Designing a minibinder against bacterial cytochrome c peroxidase

The target is a bacterial cytochrome c peroxidase: MRKVTLVLALFAGAGLAAAEKLDDQKLLEEARKFFEPLPKVAENPDNPINDAKVLLGKMLYYDPRLSKSGFISCNSCHNLARYGVDNLPTSIGHRWAIGPRNAPTVYNAAIHVAQFWDGRAKDVEEQALGPIVNPIEMAMPTPEEAVKVVKSIPQYVELFKKAFPNEKDPVTYENIGKAIGAFERTLMTPSRFDEFLKGNTDALTPQEKRGLKTFIEVGCASCHNGAGVGGHMFTKFGQVTEYWKEIYPYVLKDKPAITVDFGRFGVTKKEQDMFVFKVPSLRNIEHTYPYFHDGSVWSLEDAVQIMAKTQLGKELTEQQVKDIVAFLKALTGEIPKHALEVPVLPPSTEETPRPRVD

The starting binder is: MSEEDEEFRKILLRMIRKFLKYFVEIGVLKGVDEEDIDEAIERLRNDFDSFLDDDGIQLKLDGNIVRFVVPKPKR

All structures and binding effects here are model predictions, and experiments might show something different.

What does K74G do in the binder's tail? Computed binding goes up, and the mutation is carried forward. Neither lysine nor glycine holds a steady contact, but the binder's neighbouring Arg75 now rests on the target's Pro135. Glycine's flexibility may let the tail settle there.

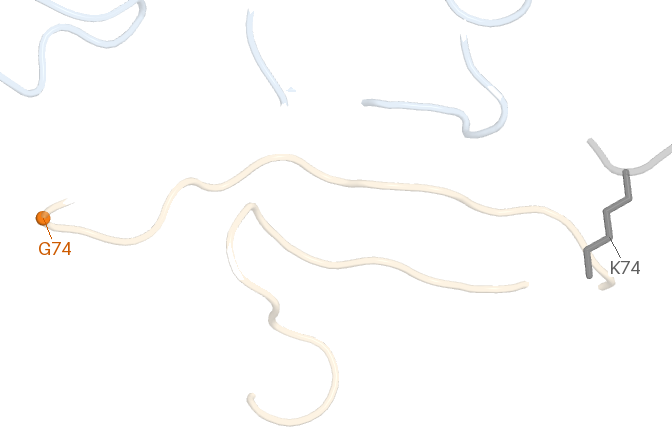
K74G, with no target residue close enough to draw; close-ups show old side chains in gray, new ones in orange and target residues in blue. In every panel, a dashed line is a polar contact in that particular model; the description keeps to bonds found in a majority of the models.

How does R14K+I65V fare, changing the first helix and second strand? Predicted binding is weaker than for the running best. Lysine preserves the salt bridge to the target's Glu271. The binder's Ile65 lay against the target's Ala257 and made a backbone hydrogen bond to Ile258, whereas valine sits by Pro100 and Arg101, suggesting that the strand has slipped.

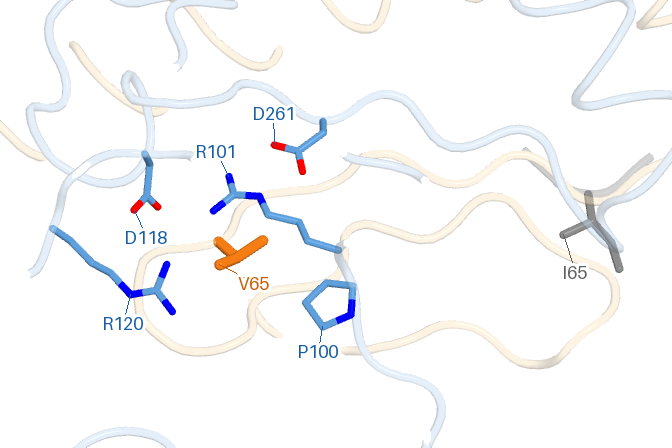
I65V with target residues Pro100, Arg101 and Asp261.

What about F19Y+V70P, in the first helix and the loop after the strand? Predicted affinity is lower. Tyrosine hydrogen-bonds to the target's Glu242 and still touches Trp244 and Phe275, but gives up phenylalanine's contacts with Val260 and Phe262. Proline loses valine's contact with Phe262 too, so either mutation could be costing hydrophobic packing.

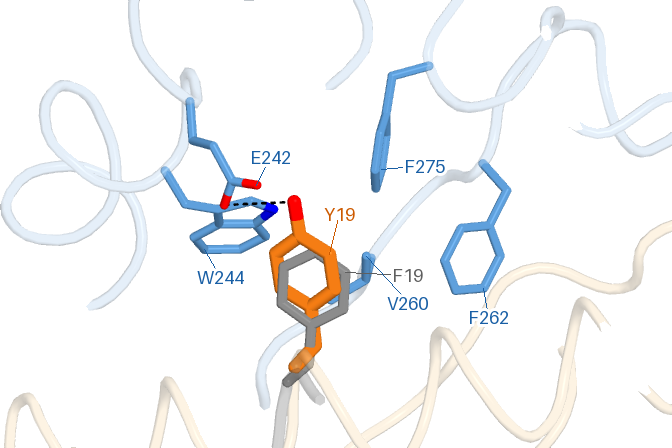
F19Y with target residues Glu242, Trp244, Val260, Phe262 and Phe275.

What happens with I65V alone? It scores below the running best. Valine again moves from the target's Ala257 and Ile258 to Pro100 and Arg101, while the binder's Val28 and Leu29 leave Ile258. Removing a single carbon is enough to shift the modelled pose, so the earlier loss need not involve R14K.

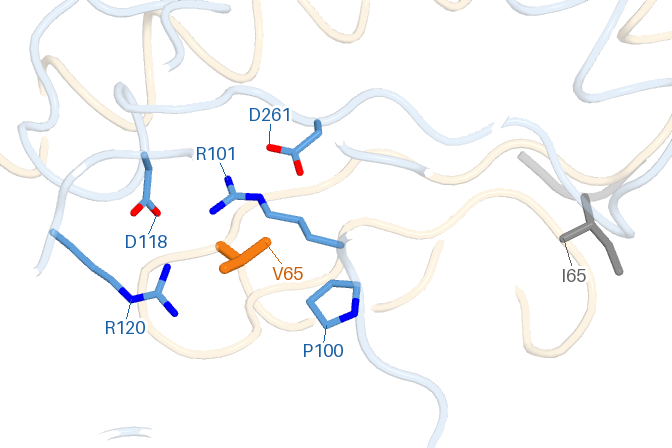
I65V with target residues Pro100, Arg101 and Asp261.

Where does F23Q+D55T lead? Computed binding goes down sharply. The binder's helical Phe23 covered the target's Ile258 and Val260, and its loop residue Asp55 touched Pro100; neither replacement keeps a steady contact. Polar glutamine is probably a poor match for that greasy patch, though the two effects cannot be separated.

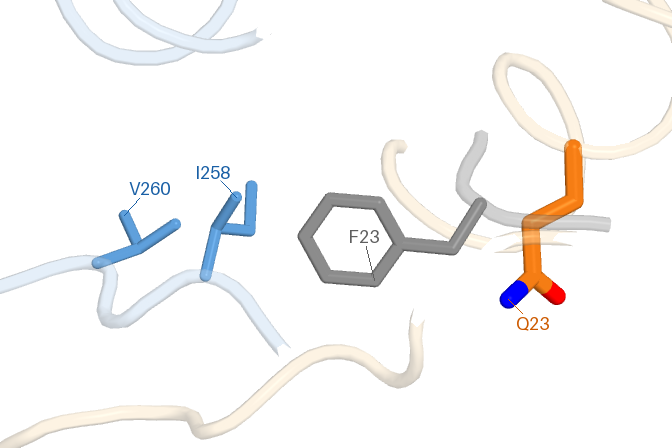
F23Q with target residues Ile258 and Val260.

How does Y22R play out in the first helix? It is predicted to be harmful. Tyrosine lay against the target's Trp244 and Lys245, while arginine turns to form a salt bridge with Glu242. The binder's Met15 and Phe19 also lose the target's Phe262. An exposed charge pair apparently does not repay the lost packing.

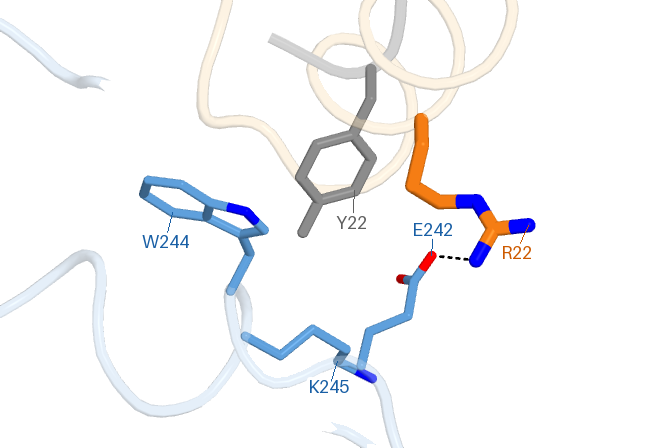
Y22R with target residues Glu242, Trp244 and Lys245.

What comes of L12F+D54M+P71V, spread over the helix and two loops? Predicted binding is much weaker. Leucine touched the target's Phe262 and Phe265, but phenylalanine reaches only Phe262, and methionine loses aspartate's faint contact with Ile136. Valine, replacing a loosely engaged proline, gains Pro100, Asp261 and a backbone hydrogen bond to Val260. The pose shifts, and these mixed changes do not readily explain so large a drop.

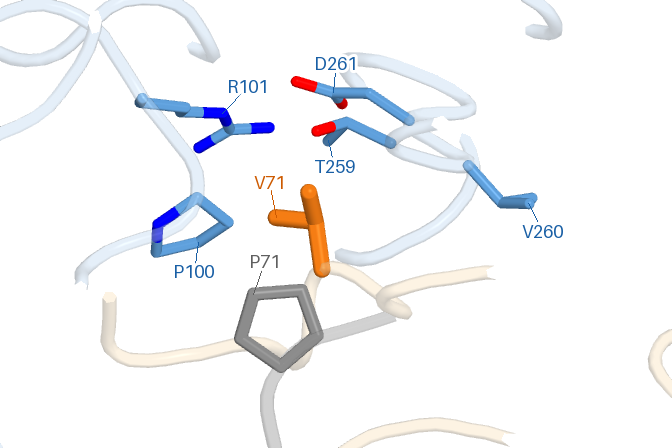
P71V with target residues Pro100, Val260 and Asp261.

What is the effect of F23Y+V28F+L29A, in the helix and the loop that follows? Predicted affinity is lower. Tyrosine keeps the target's Ile258 but loses Val260, phenylalanine keeps Leu252 and Ile258 but loses Tyr248, and alanine gives up leucine's contact with Ile258. Each position sheds a partner, suggesting that the original hydrophobic cluster fits more snugly.

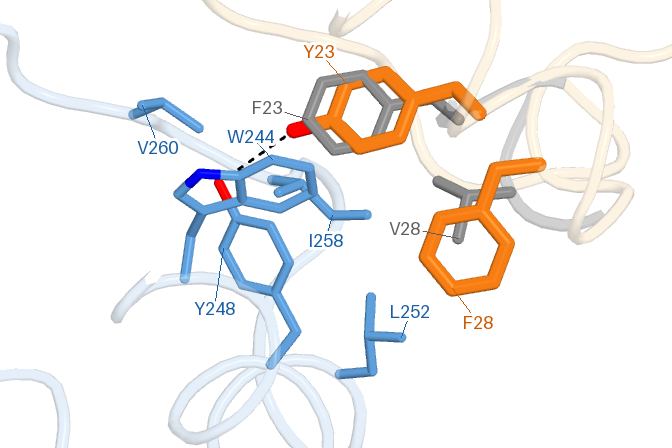
V28F+F23Y with target residues Tyr248, Leu252, Ile258 and Val260.

And F8Y+V69N, in the helix and strand? The pair scores below the running best. Tyrosine retains phenylalanine's contacts with the target's Phe265, Gly266 and Lys269. Asparagine retains valine's with Pro100, Val260 and Asp261, adding a hydrogen bond to Asp261. These contacts do not explain the loss, although elsewhere the binder's Leu29 and Asp55 come off the target.

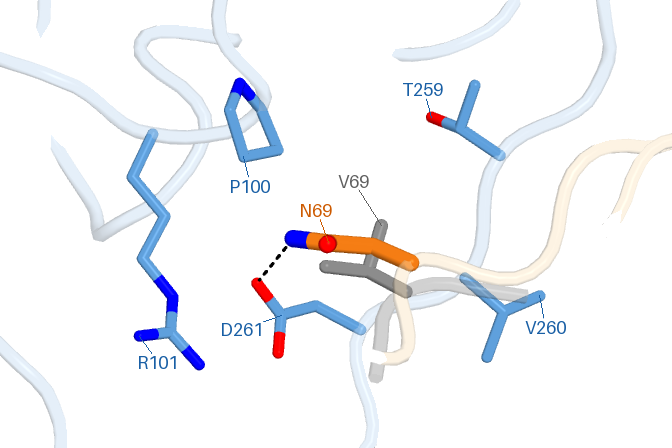
V69N with target residues Pro100, Val260 and Asp261.

What does R14P do within the first helix? Computed binding goes down. Arginine's salt bridge to the target's Glu271 disappears, and proline makes no lasting contact. Proline also lacks the backbone hydrogen that a helix needs, so distortion may add to the cost.

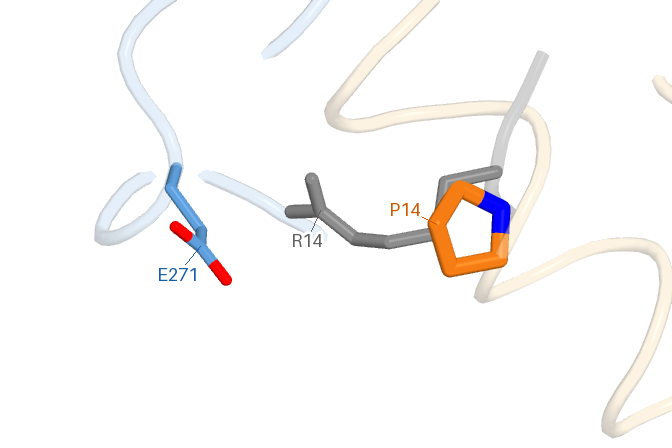
R14P with target residue Glu271.

How does F23N+L29I+D54I compare? Predicted affinity is far lower. Asparagine trades phenylalanine's packing on the target's Ile258 and Val260 for a hydrogen bond to Tyr248. The two new loop isoleucines touch nothing steadily, where leucine met Ile258 and aspartate grazed Ile136. As with glutamine, a polar residue at binder position 23 accompanies a large loss.

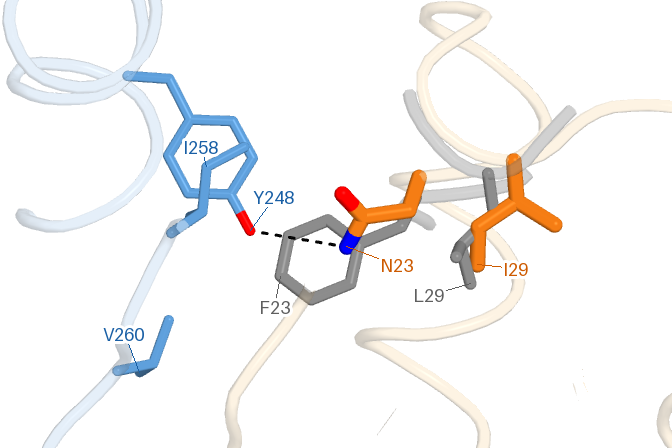
F23N+L29I with target residues Tyr248, Ile258 and Val260.

What follows from Y22L+F23I+F68D, across helix and strand? Predicted binding is far weaker, and the binder adopts a different pose. Leucine keeps the target's Lys245 but loses Trp244, and isoleucine keeps Ile258 but loses Val260. Aspartate abandons phenylalanine's contacts with Val260 and Phe262. Removing three rings and putting a charge by a hydrophobic surface plausibly undoes the core of the interface.

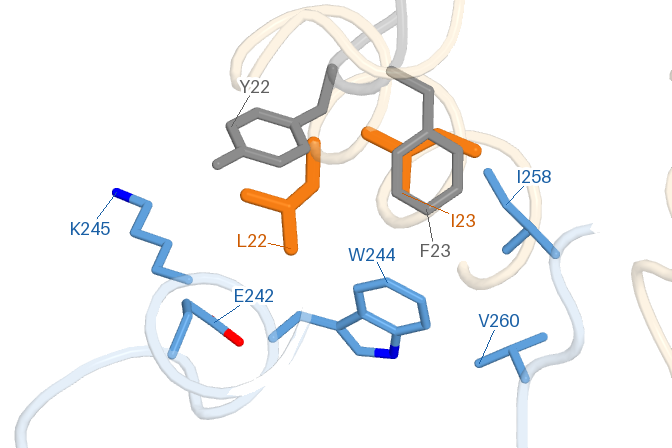
Y22L+F23I with target residues Trp244, Lys245, Ile258 and Val260.

What about D5K+F23W, at opposite ends of the first helix? The combination is predicted to be harmful. Tryptophan keeps the target's Ile258 and Val260 and adds Trp244, but lysine breaks aspartate's salt bridge to Lys269. The binder's Glu4 also leaves Lys269, and its Val28 and Leu29 leave Ile258. Charge reversal, crowding by the larger ring, or both could be responsible.

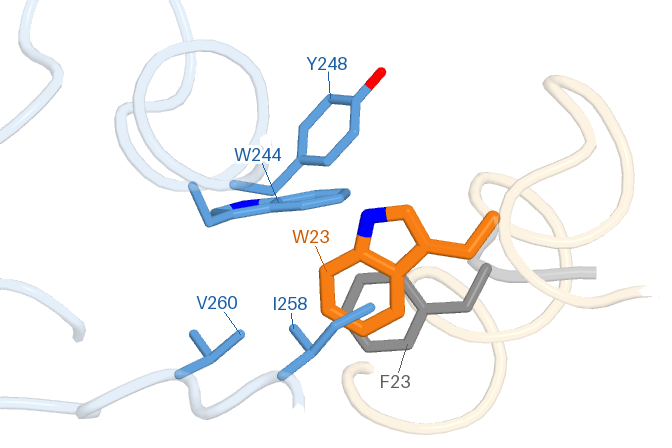
F23W with target residues Trp244, Ile258 and Val260.

How does M15E+F19I+R75Q fare, in the helix and tail? Predicted binding is stronger, and this becomes the running best. Glutamate keeps methionine's contacts with the target's Phe262 and Met274. Isoleucine holds Trp244 and Val260 but drops Phe262 and Phe275, and glutamine releases arginine's hold on Arg120 and Pro135. The gain may instead come from the shifted pose, in which the binder's Asn64 hydrogen-bonds to the target's backbone at Phe262 and Gly263. No one mutation can be credited.

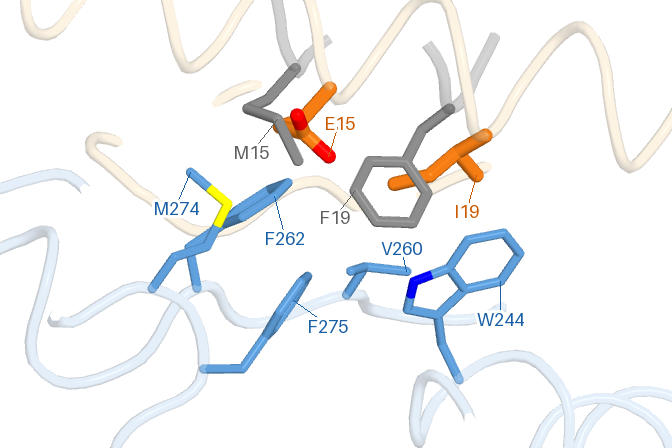
F19I+M15E with target residues Trp244, Val260, Phe262, Met274 and Phe275.

What does I65V+V70H+P73A do to the strand and tail? Computed binding goes down from the new running best. Ile65 of the binder had been resting on the target's Pro100 and Asp261, and valine loses both. Histidine loses Val70's packing on the target's Leu252 and its backbone hydrogen bond to Pro256. Position 73 makes no steady contact either way, so the first two mutations are the likelier causes.

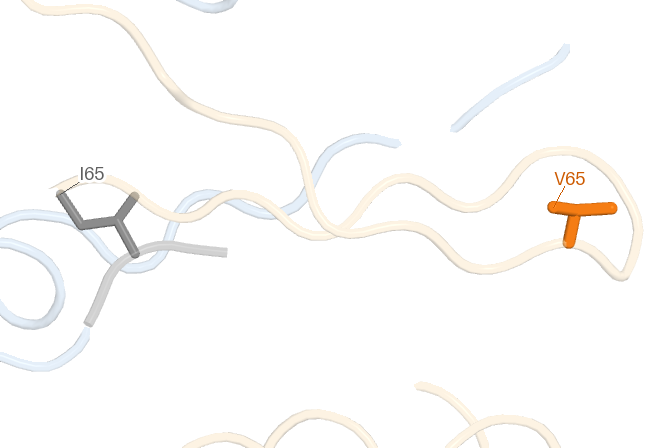
I65V, with no target residue close enough to draw.

Where does N64I+P71G lead, in the same region? Predicted affinity is higher, and both mutations are kept. Isoleucine exchanges asparagine's contacts with the target's Phe262, Gly263 and Gly266 for packing on Pro256, Ala257 and Ile258. Glycine only brushes Asp118, Gly266 and Val267, where proline had no steady partner. The binder's Lys18 also gains a salt bridge to the target's Glu242, and its Ile19 reaches Phe262. A hydrophobic anchor and a freer loop may together let the strand realign favorably.

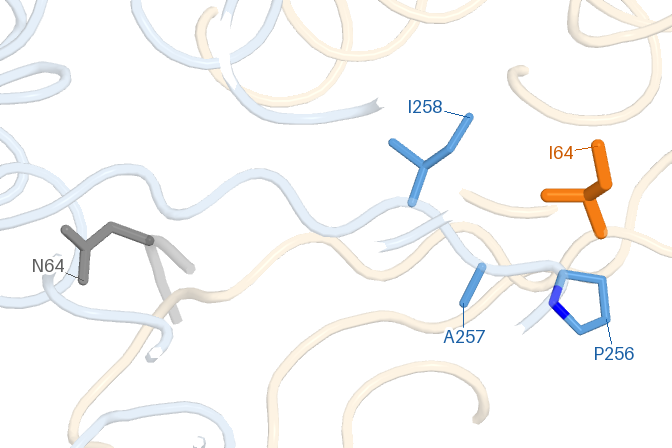
N64I with target residues Pro256, Ala257 and Ile258.

The best design overall carries M15E+F19I+N64I+P71G+K74G+R75Q. Its predicted binding is far stronger than the starting binder's, and its interface is modelled with confidence.

Its sequence is: MSEEDEEFRKILLREIRKILKYFVEIGVLKGVDEEDIDEAIERLRNDFDSFLDDDGIQLKLDGIIVRFVVGKPGQ

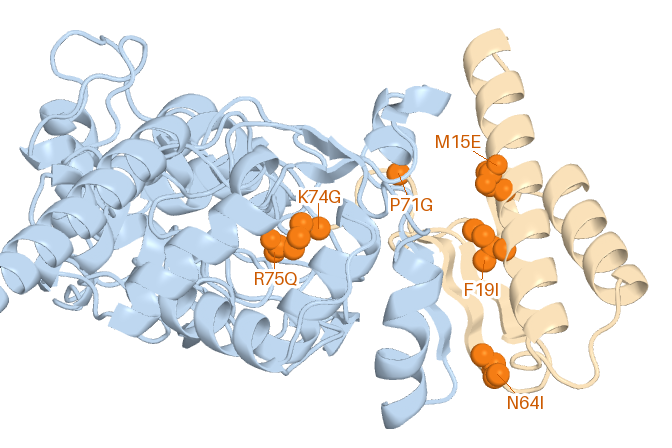
The whole final complex, with the target in pale blue, the binder in pale orange and side chains that differ from the start as orange spheres.

What, then, does this target want? The predictions favor a hydrophobic helix face over the target's Trp244, Tyr248, Ile258, Val260, Phe262 and Phe265. The binder supplies rings at Phe8, Tyr22 and Phe23 and aliphatic side chains at Ile11, Leu12, Ile19 and Ile26, supported by Val28 in the following loop. Around the edge, its Asp5, Arg14 and Lys18 pair with the target's Lys269, Glu271 and Glu242.

They also favor a strand whose backbone hydrogen-bonds along the target from Pro256 to Phe262, with hydrophobic binder residues Ile64, Ile65, Phe68 and Val69. Glycines at binder positions 71 and 74 suit the tail, whose Gln75 ends up hydrogen-bonded to the target's Trp117 and Glu137.

The predictions disfavor valine at binder position 65, arginine at 22 and proline at 14, each tested alone. They also argue against polar residues at 23 or 68 and charge reversal at 5, though those appeared only in combinations. Here, trading hydrophobic packing for a new hydrogen bond or salt bridge generally goes with weaker computed binding.